Target, the bacterial phosphate regulon transcriptional regulatory protein PhoB: MSKDAANSKSRKDTILVVEDDRALRNGLAMNLELHGYHVLTASDGEKGMQLAFDARPELIVLDIMLPGWTGLDILEELRKRNENVPVLILSARNTTADKVTGLDLGADDYMAKPFDLPELIARIEVMLRRQRSEERDRPVLSAGELTIDQAARTVEVCGANTSLSAKEFDILCLLAESPGKVFSRETILERVWGWDYDGTARTVDNFVASLRKKLETDRPVRARICTVPRVGYKIEVQLRDGASED

Starting design, a 68-residue minibinder: DDLWRSLEYFVELAFTDEEDRAAAEEFARKMMAEHDDDDDDDDEFLRDFAKRFRKWFKKYRRRRRRRR

In silico complex, binder last:
């Protein structure tokens, strides 16, 4: 069966539209859906703020003139909490104060109403492409003596290549992206094997045991995969003796 | 406010060419005429409209291109 890798990775980008005029909100949402986006809408600033954090859209189209929280208040709060989400401001009037204030508060782009839809779409595409470019450059992860190249899918321990299975590597990456964070066995199963895997938590234990063994060397290694009893696994890196991290 | 205003705005946003807008409005009016006014699920109608509009627009654009 040609499962055209149209696997779970082809999820549409989500755009949040915050606009109090129902006709404009619906008309814009329908146009964005036609262009291949998943669209969430909010009719006021409070709902817009809630969705911005709960749904974590890839881009927000934000009207400044909203009942309750103004669009500028929302923008300011977003930048305090999530500096990466692109925001395109729509404004009914092109007053210099509104335009300057929005861009000064960190909006990525600004358009006046009425606007040209092809231009809006083009600006959205540019902003999304820029964001994806920045996310595509995944760093090499370092954890003590471990060096993990996510793009090449290789790991070195004390400078020596170590051969891991695909699942072992995925577990290591999951843990090493958030050192100190405890992941339950169920979470690891879901993130590495998928939600529909019919094995048991023992599968995770077996792979972690194998992974630990492959990371052992003749030398002390500061990075450790730790069992947190009855909770799960984490990776920790102990700083040696101080202090010479400058 | 009402369903027609949403479709009207959708068309107004999508087209600035008067001929294209008039054709799209005619399509939207046909869709509204086929729709039961007592339907409570405006959101479902709008989603169906968007899907059917996409198919219509592809055909319309080919026809418009040939005339030009």
């Amino acid at each position: 069966m040609s499962k055209d890798a149209a696997n779970s990775k082809s999820r549409k980008d989500t755009i949040l539209v915050v606009e109090d005029d129902r006709a404009l909100r619906n008309g814009l949402a329908m146009n964005l859906e036609l262009h291949g986006y998943h669209v969430l809408t909010a009719s006021d600033g409070e709902k817009g703020m809630q969705l911005a954090f709960d749904a974590r859209p890839e881009l927000i189209v934000l009207d400044i003139m909203l009942p309750g929280w103004t669009g500028l208040d929302i923008l300011e709060e977003l930048r305090k909490r999530n500096e990466n989400v692109p925001v395109l401001i729509l404004s009914a009037r092109n007053t210099t104060a509104d335009k300057v204030t929005g861009l000064d508060l960190g909006a990525d782009d600004y358009m006046a109403k009425p606007f040209d839809l092809p231009e809006l779409i083009a600006r959205i595409e540019v902003m999304l492409r820029r964001q994806r470019s920045e996310e595509r450059d995944r760093p090499v992860l370092s954890a003590g003596e471990l060096t993990i190249d996510q793009a090449a899918r290789t790991v070195e321990v004390c400078g020596a290549n170590t051969s891991l299975s695909a699942k072992e590597f995925d577990i290591l990456c999951l843990l090493a992206e958030s050192p100190g964070k405890v992941f339950s066995r169920e979470t690891i199963l879901e993130r590495v094997w998928g939600w529909d895997y019919d094995g048991t938590a023992r599968t995770v234990d077996n792979f972690v045991a194998s992974l630990r063994k492959k990371l052992e060397t003749d030398r002390p290694v500061r990075a450790r995969i730790c069992t947190v009893p009855r909770v799960g696994y984490k990776i920790e890196v102990q700083l040696r003796d101080g202090a010479s991290e400058d | 406010d009402d369903l027609w205003r949403s479709l009207e705005y959708f068309v107004e946003l999508a087209f600035t060419d008067e001929e294209d807008r008039a054709a799209a409005e005619e399509f939207a009016r046909k869709m509204m005429a086929e729709h039961d006014d007592d339907d409570d699920d405006d959101d479902e109608f709008l989603r169906d409209f968007a899907k059917r509009f996409r198919k219509w627009f592809k055909k319309y654009r080919r026809r418009r291109r040939r005339r030009r």

The site centred on a helical stretch of PhoB from Arg22 to Leu34, where polar side chains such as Asn26 and Asn31 sat among the hydrophobic Leu28, Met30 and Leu34. The binder met it with its first and third helices. All structures and binding effects described here, however plausible, were computed rather than measured.

The first mutant was Ser6→Tyr, in the binder's first helix, where serine hydrogen-bonded to PhoB's Asn26. With this swap, binding was expected to decrease relative to the starting design. No reliable pose emerged; the ring may have been too bulky for the spot.

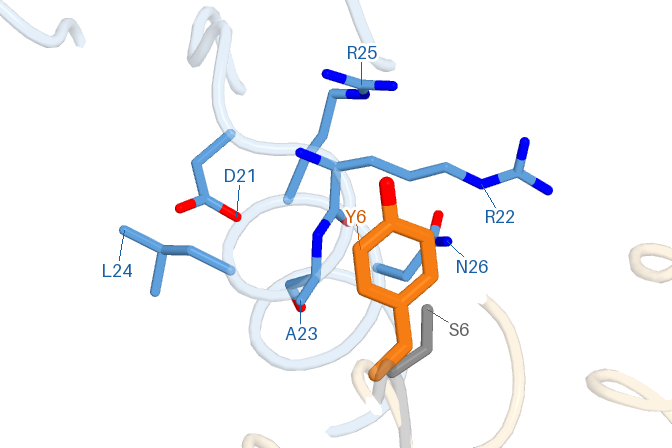
Ser6→Tyr laid onto the earlier pose near PhoB's Arg22, Ala23 and Asn26, with the old side chain gray, the new one orange and target residues blue. These views use one predicted model apiece and draw its polar contacts as dashes; some don't hold up in repeat predictions, and the text doesn't count them.

Ser6→Gln put a longer amide in place of the same partner of Asn26. The prediction was a probable impairment. The binder's placement was again uncertain, suggesting that an ability to hydrogen-bond was not enough here.

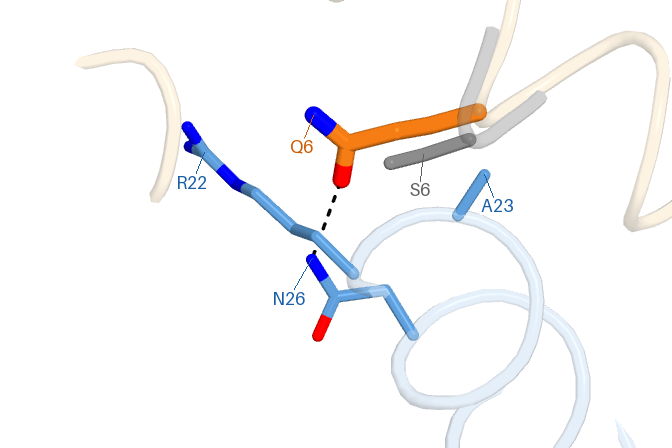
Ser6→Gln beside PhoB's Arg22, Ala23 and Asn26.

Ala14→Leu enlarged a first-helix residue that only grazed the target's Asn31 and Leu117. According to the structural model, it greatly increased binding. Leucine reached PhoB's Leu34 and Trp195, probably burying hydrophobic surface beyond alanine's reach, and the binder's Phe49 now met Met30. This mutant became the working design.

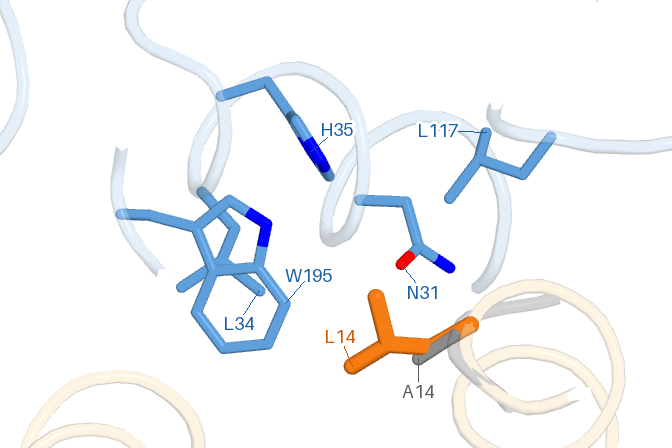
Ala14→Leu near PhoB's Asn31, Leu34, Leu117 and Trp195, with the old binder laid onto the new pose.

Leu46→Arg was tried in the third helix, where leucine lay against PhoB's Asn26 and Met30. Binding dropped, per the model. Arginine touched Ala29 and Met30, formed a salt bridge with Glu33 and hydrogen-bonded to the backbone of Val39. These new contacts did not explain the decline, and leucine stayed.

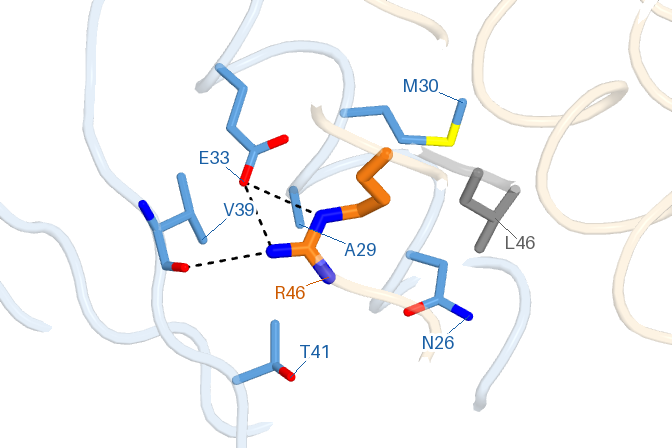
Leu46→Arg among PhoB's Asn26, Ala29, Met30, Glu33 and Val39.

Ser6→Asp placed a negative charge where serine bonded to the target's Asn26. Binding was expected to fall far below that of the working design. The mutant had no dependable pose from which to read a cause, and was set aside.

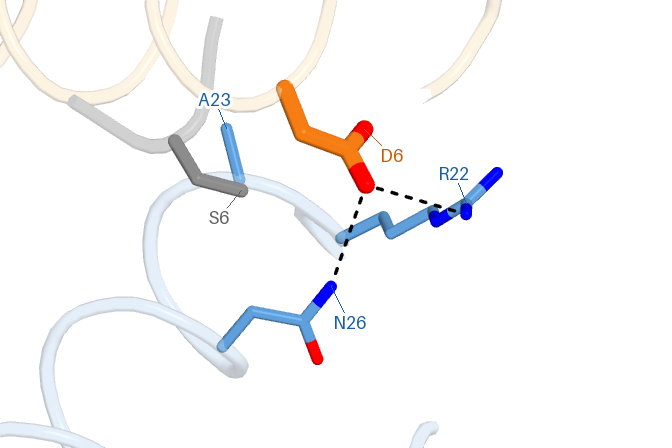
Ser6→Asp near PhoB's Arg22, Ala23 and Asn26.

Ser6→Asp/Ala50→Leu combined that swap of Asn26's partner with one at a third-helix alanine that had no stable contact with PhoB. The forecast was a probable improvement. Asp6 kept the hydrogen bond to Asn26 and added a salt bridge to Arg22, while Leu50 rested on Met30, Glu33 and Leu34. Since Asp6 alone had fared badly, Leu50 made the difference, perhaps by anchoring a pose in which aspartate could pair with Arg22. Leu50 was never tested without Asp6, and both were carried forward.

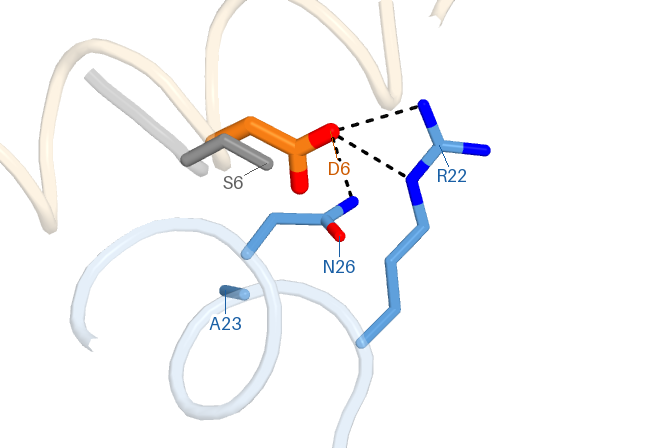
Ser6→Asp, from the double mutant, with PhoB's Arg22, Ala23 and Asn26.

Phe49→Met/Phe53→Met replaced third-helix rings that sat on the target's Met30 and Leu34, respectively. In the model, this sharply decreased binding and left no trustworthy pose. Methionine is hydrophobic but flexible, and may not have supplied the same firm packing. The loss could not be assigned to either swap alone.

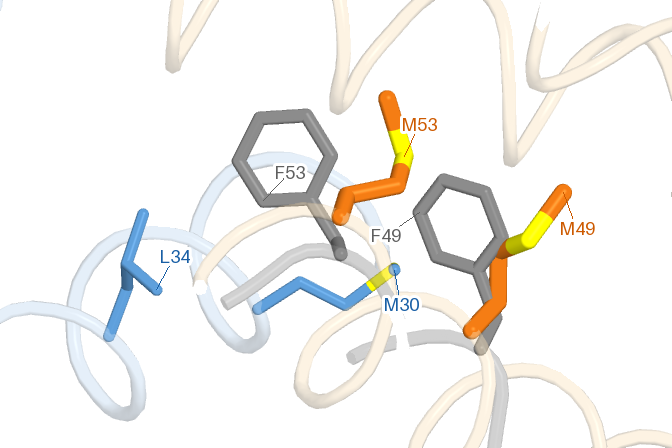
Phe49→Met/Phe53→Met laid onto the earlier pose by PhoB's Met30 and Leu34.

Next came Phe10→Gln/Phe53→Trp. The binder's Phe10 lay across PhoB's Met30, Asn31 and Leu34, with a backbone hydrogen bond to Asn31, and Phe53 also touched Leu34. Binding plunged, per the model, and the pose became uncertain. A polar amide on the hydrophobic patch, an oversized ring, or both could have been responsible.

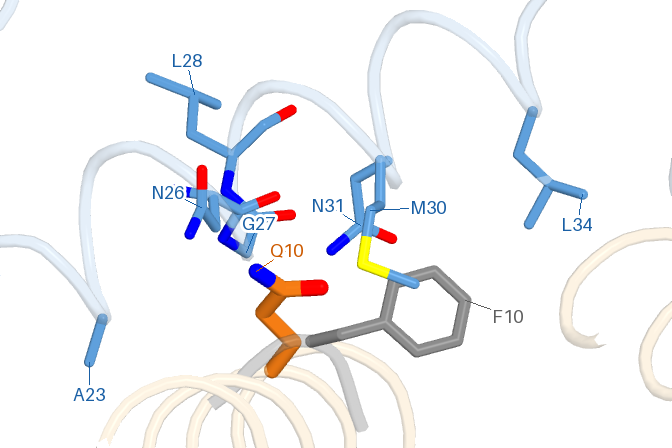
Phe10→Gln laid onto the earlier pose near PhoB's Met30, Asn31 and Leu34.

Arg61→Met changed a third-helix residue that lay along PhoB's Asp196–Asp198 loop and hydrogen-bonded to the backbone of Asp196 and Tyr197. Binding was expected to decrease relative to the working design. Methionine found no lasting contact. The binder's Phe57 gained a contact with Leu34, but its Asp2 lost Arg22 and its Arg54 lost a salt bridge to Glu190. The acidic loop probably preferred a positive hydrogen-bond donor, and Arg61 was retained.

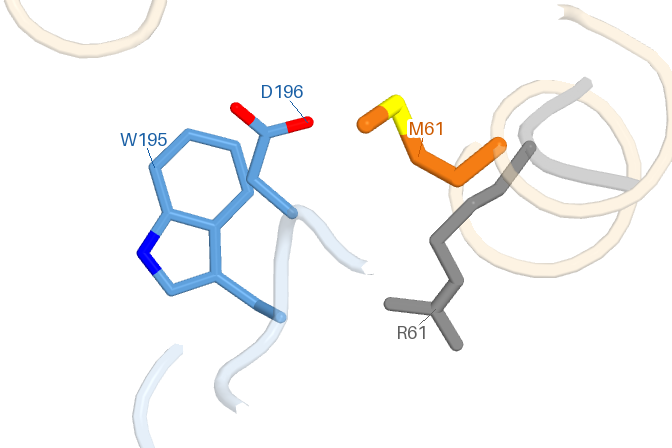
Arg61→Met near PhoB's Trp195 and Asp196, with the old binder laid onto the new pose.

Leu46→Arg was then made in the design carrying Asp6 and Leu50, again replacing a leucine that touched the target's Asn26 and Met30. This time the prediction was a probable improvement. Arginine kept the Met30 contact but sat near the like charge of Arg22, so its contacts offered no clear reason for the gain. The same swap had hurt earlier, so its effect apparently depended on the surrounding residues. It joined the working design.

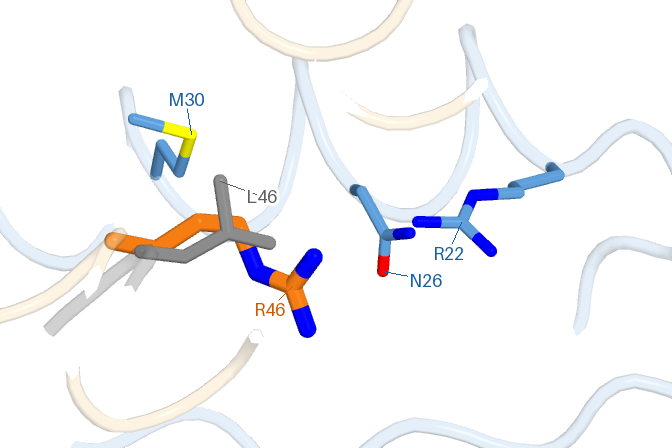
Leu46→Arg near PhoB's Arg22, Asn26 and Met30.

Arg65→Tyr, late in the third helix, replaced a residue that formed a salt bridge with PhoB's Asp198. According to the structural model, it decreased binding. Tyrosine made no persistent contact, so the lost charge pair was the likely cost, and arginine stayed.

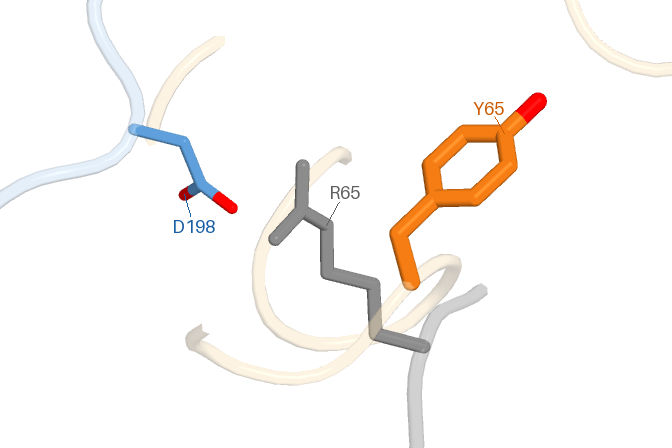
Arg65→Tyr beside PhoB's Asp198.

Asp2→Glu/Tyr9→Thr was tried in the first helix, where Asp2 touched the target's Arg22 and Tyr9 covered Ala23 and Leu24. Binding rose, per the model. Glu2 formed a salt bridge with Arg22 and Thr9 settled against Ala23 and Gly27, although the binder's Arg61 lost its bond to the Tyr197 backbone. Glutamate's longer reach or threonine's compact fit may have helped, but the two were not tested apart. Both entered the working design.

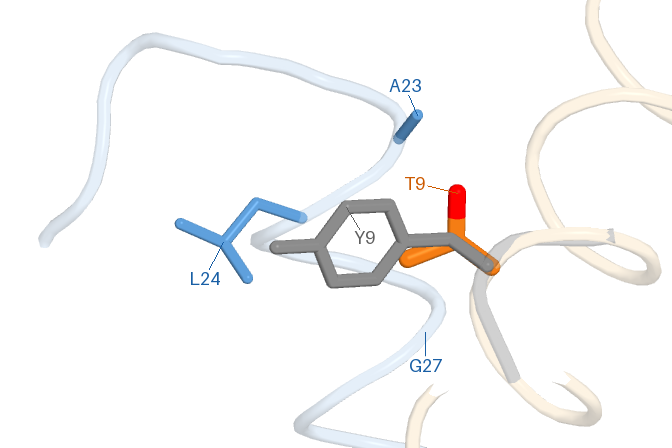
Tyr9→Thr near PhoB's Ala23, Leu24 and Gly27.

Arg63→Glu reversed the charge of a third-helix residue that did not consistently touch PhoB. Binding was expected to stay about level with the working design. Glutamate did not engage the target either, which probably explained the indifference, and the swap was not kept.

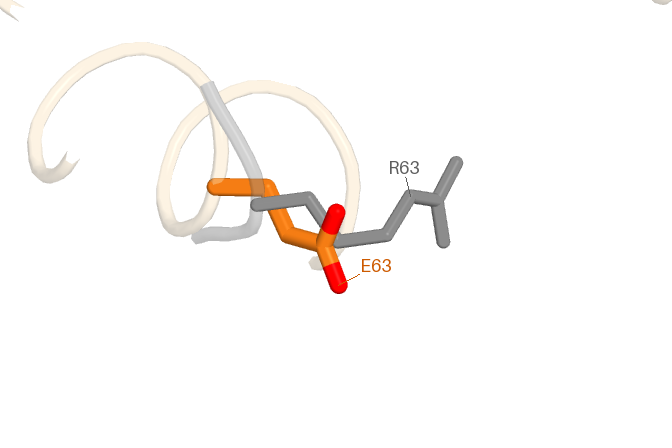
Arg63→Glu, with no target residue close enough to be drawn.

Arg54→Lys altered a third-helix residue that touched PhoB's Leu34, hydrogen-bonded to the Glu33 backbone and paired with Glu190. The prediction was a probable wash. Lysine lost the backbone bond but kept the Leu34 contact and the salt bridge, and also touched Trp195. Either long, positive side chain seemed to serve, and arginine remained.

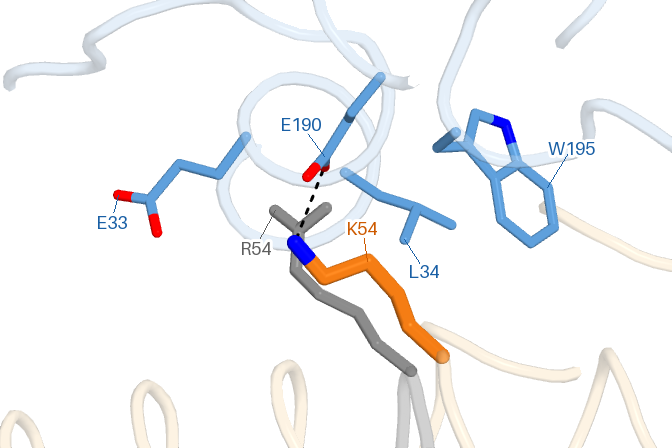
Arg54→Lys among PhoB's Glu33, Leu34, Glu190 and Trp195.

Phe10→Leu/Arg65→Leu replaced both the ring on the target's Met30, Asn31 and Leu34 and the salt-bridge partner of Asp198. In the structural model, binding decreased steeply, and no convincing pose remained. Leucine may have covered the patch less fully than phenylalanine, and could not pair with aspartate. How much each swap cost was unresolved, and neither was kept.

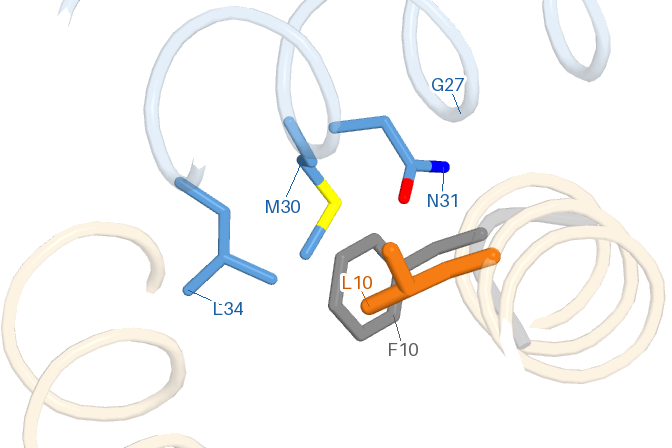
Phe10→Leu laid onto the earlier pose near PhoB's Gly27, Met30, Asn31 and Leu34.

The best design overall carried Asp2→Glu/Ser6→Asp/Tyr9→Thr/Ala14→Leu/Leu46→Arg/Ala50→Leu. It had a confidently modelled interface and was predicted to bind far better than the start.

Final design: DELWRDLETFVELLFTDEEDRAAAEEFARKMMAEHDDDDDDDDEFRRDFLKRFRKWFKKYRRRRRRRR

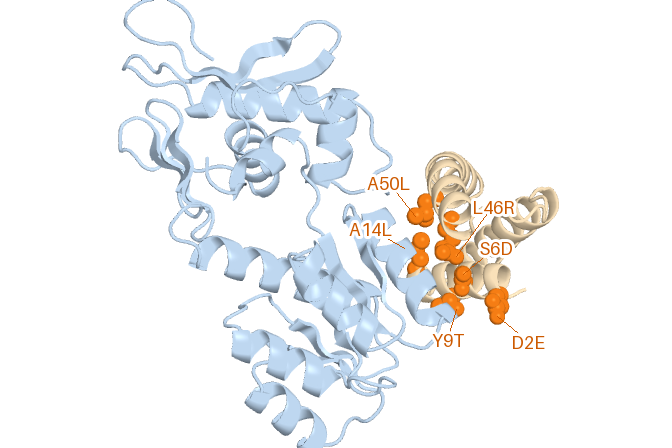
The whole final complex, with PhoB pale blue, the binder pale orange and side chains that differ from the start as orange spheres.

The predictions favored a binder that covered PhoB's Met30, Leu34 and Trp195 with hydrophobic side chains: leucine at binder positions 14 and 50, and phenylalanine at 10, 49 and 53. Leu7 and Phe57 extended this cover and Leu13 met the target's Leu28 and Phe115, though none of those three was varied. Every mutant that replaced Phe10, Phe49 or Phe53 fared much worse, but each carried two swaps.

Around that centre, the predictions mostly favored complementary charge. The binder's Glu2, Asp6 and Asp42 faced PhoB's Arg22, with the small Thr9 nearby on Ala23 and Gly27. At the other end, arginine or lysine at 54 paired with Glu190, and arginines at 61 and 65 met the Asp196–Asp198 loop, while position 63 tolerated either charge. The models argued against tyrosine or glutamine at 6 in the starting design, and against giving up the positive charge at 61 or 65. Asp6 was favored only alongside Leu50, and Arg46 only once both were present, so neither should be assumed to transfer to another design on its own.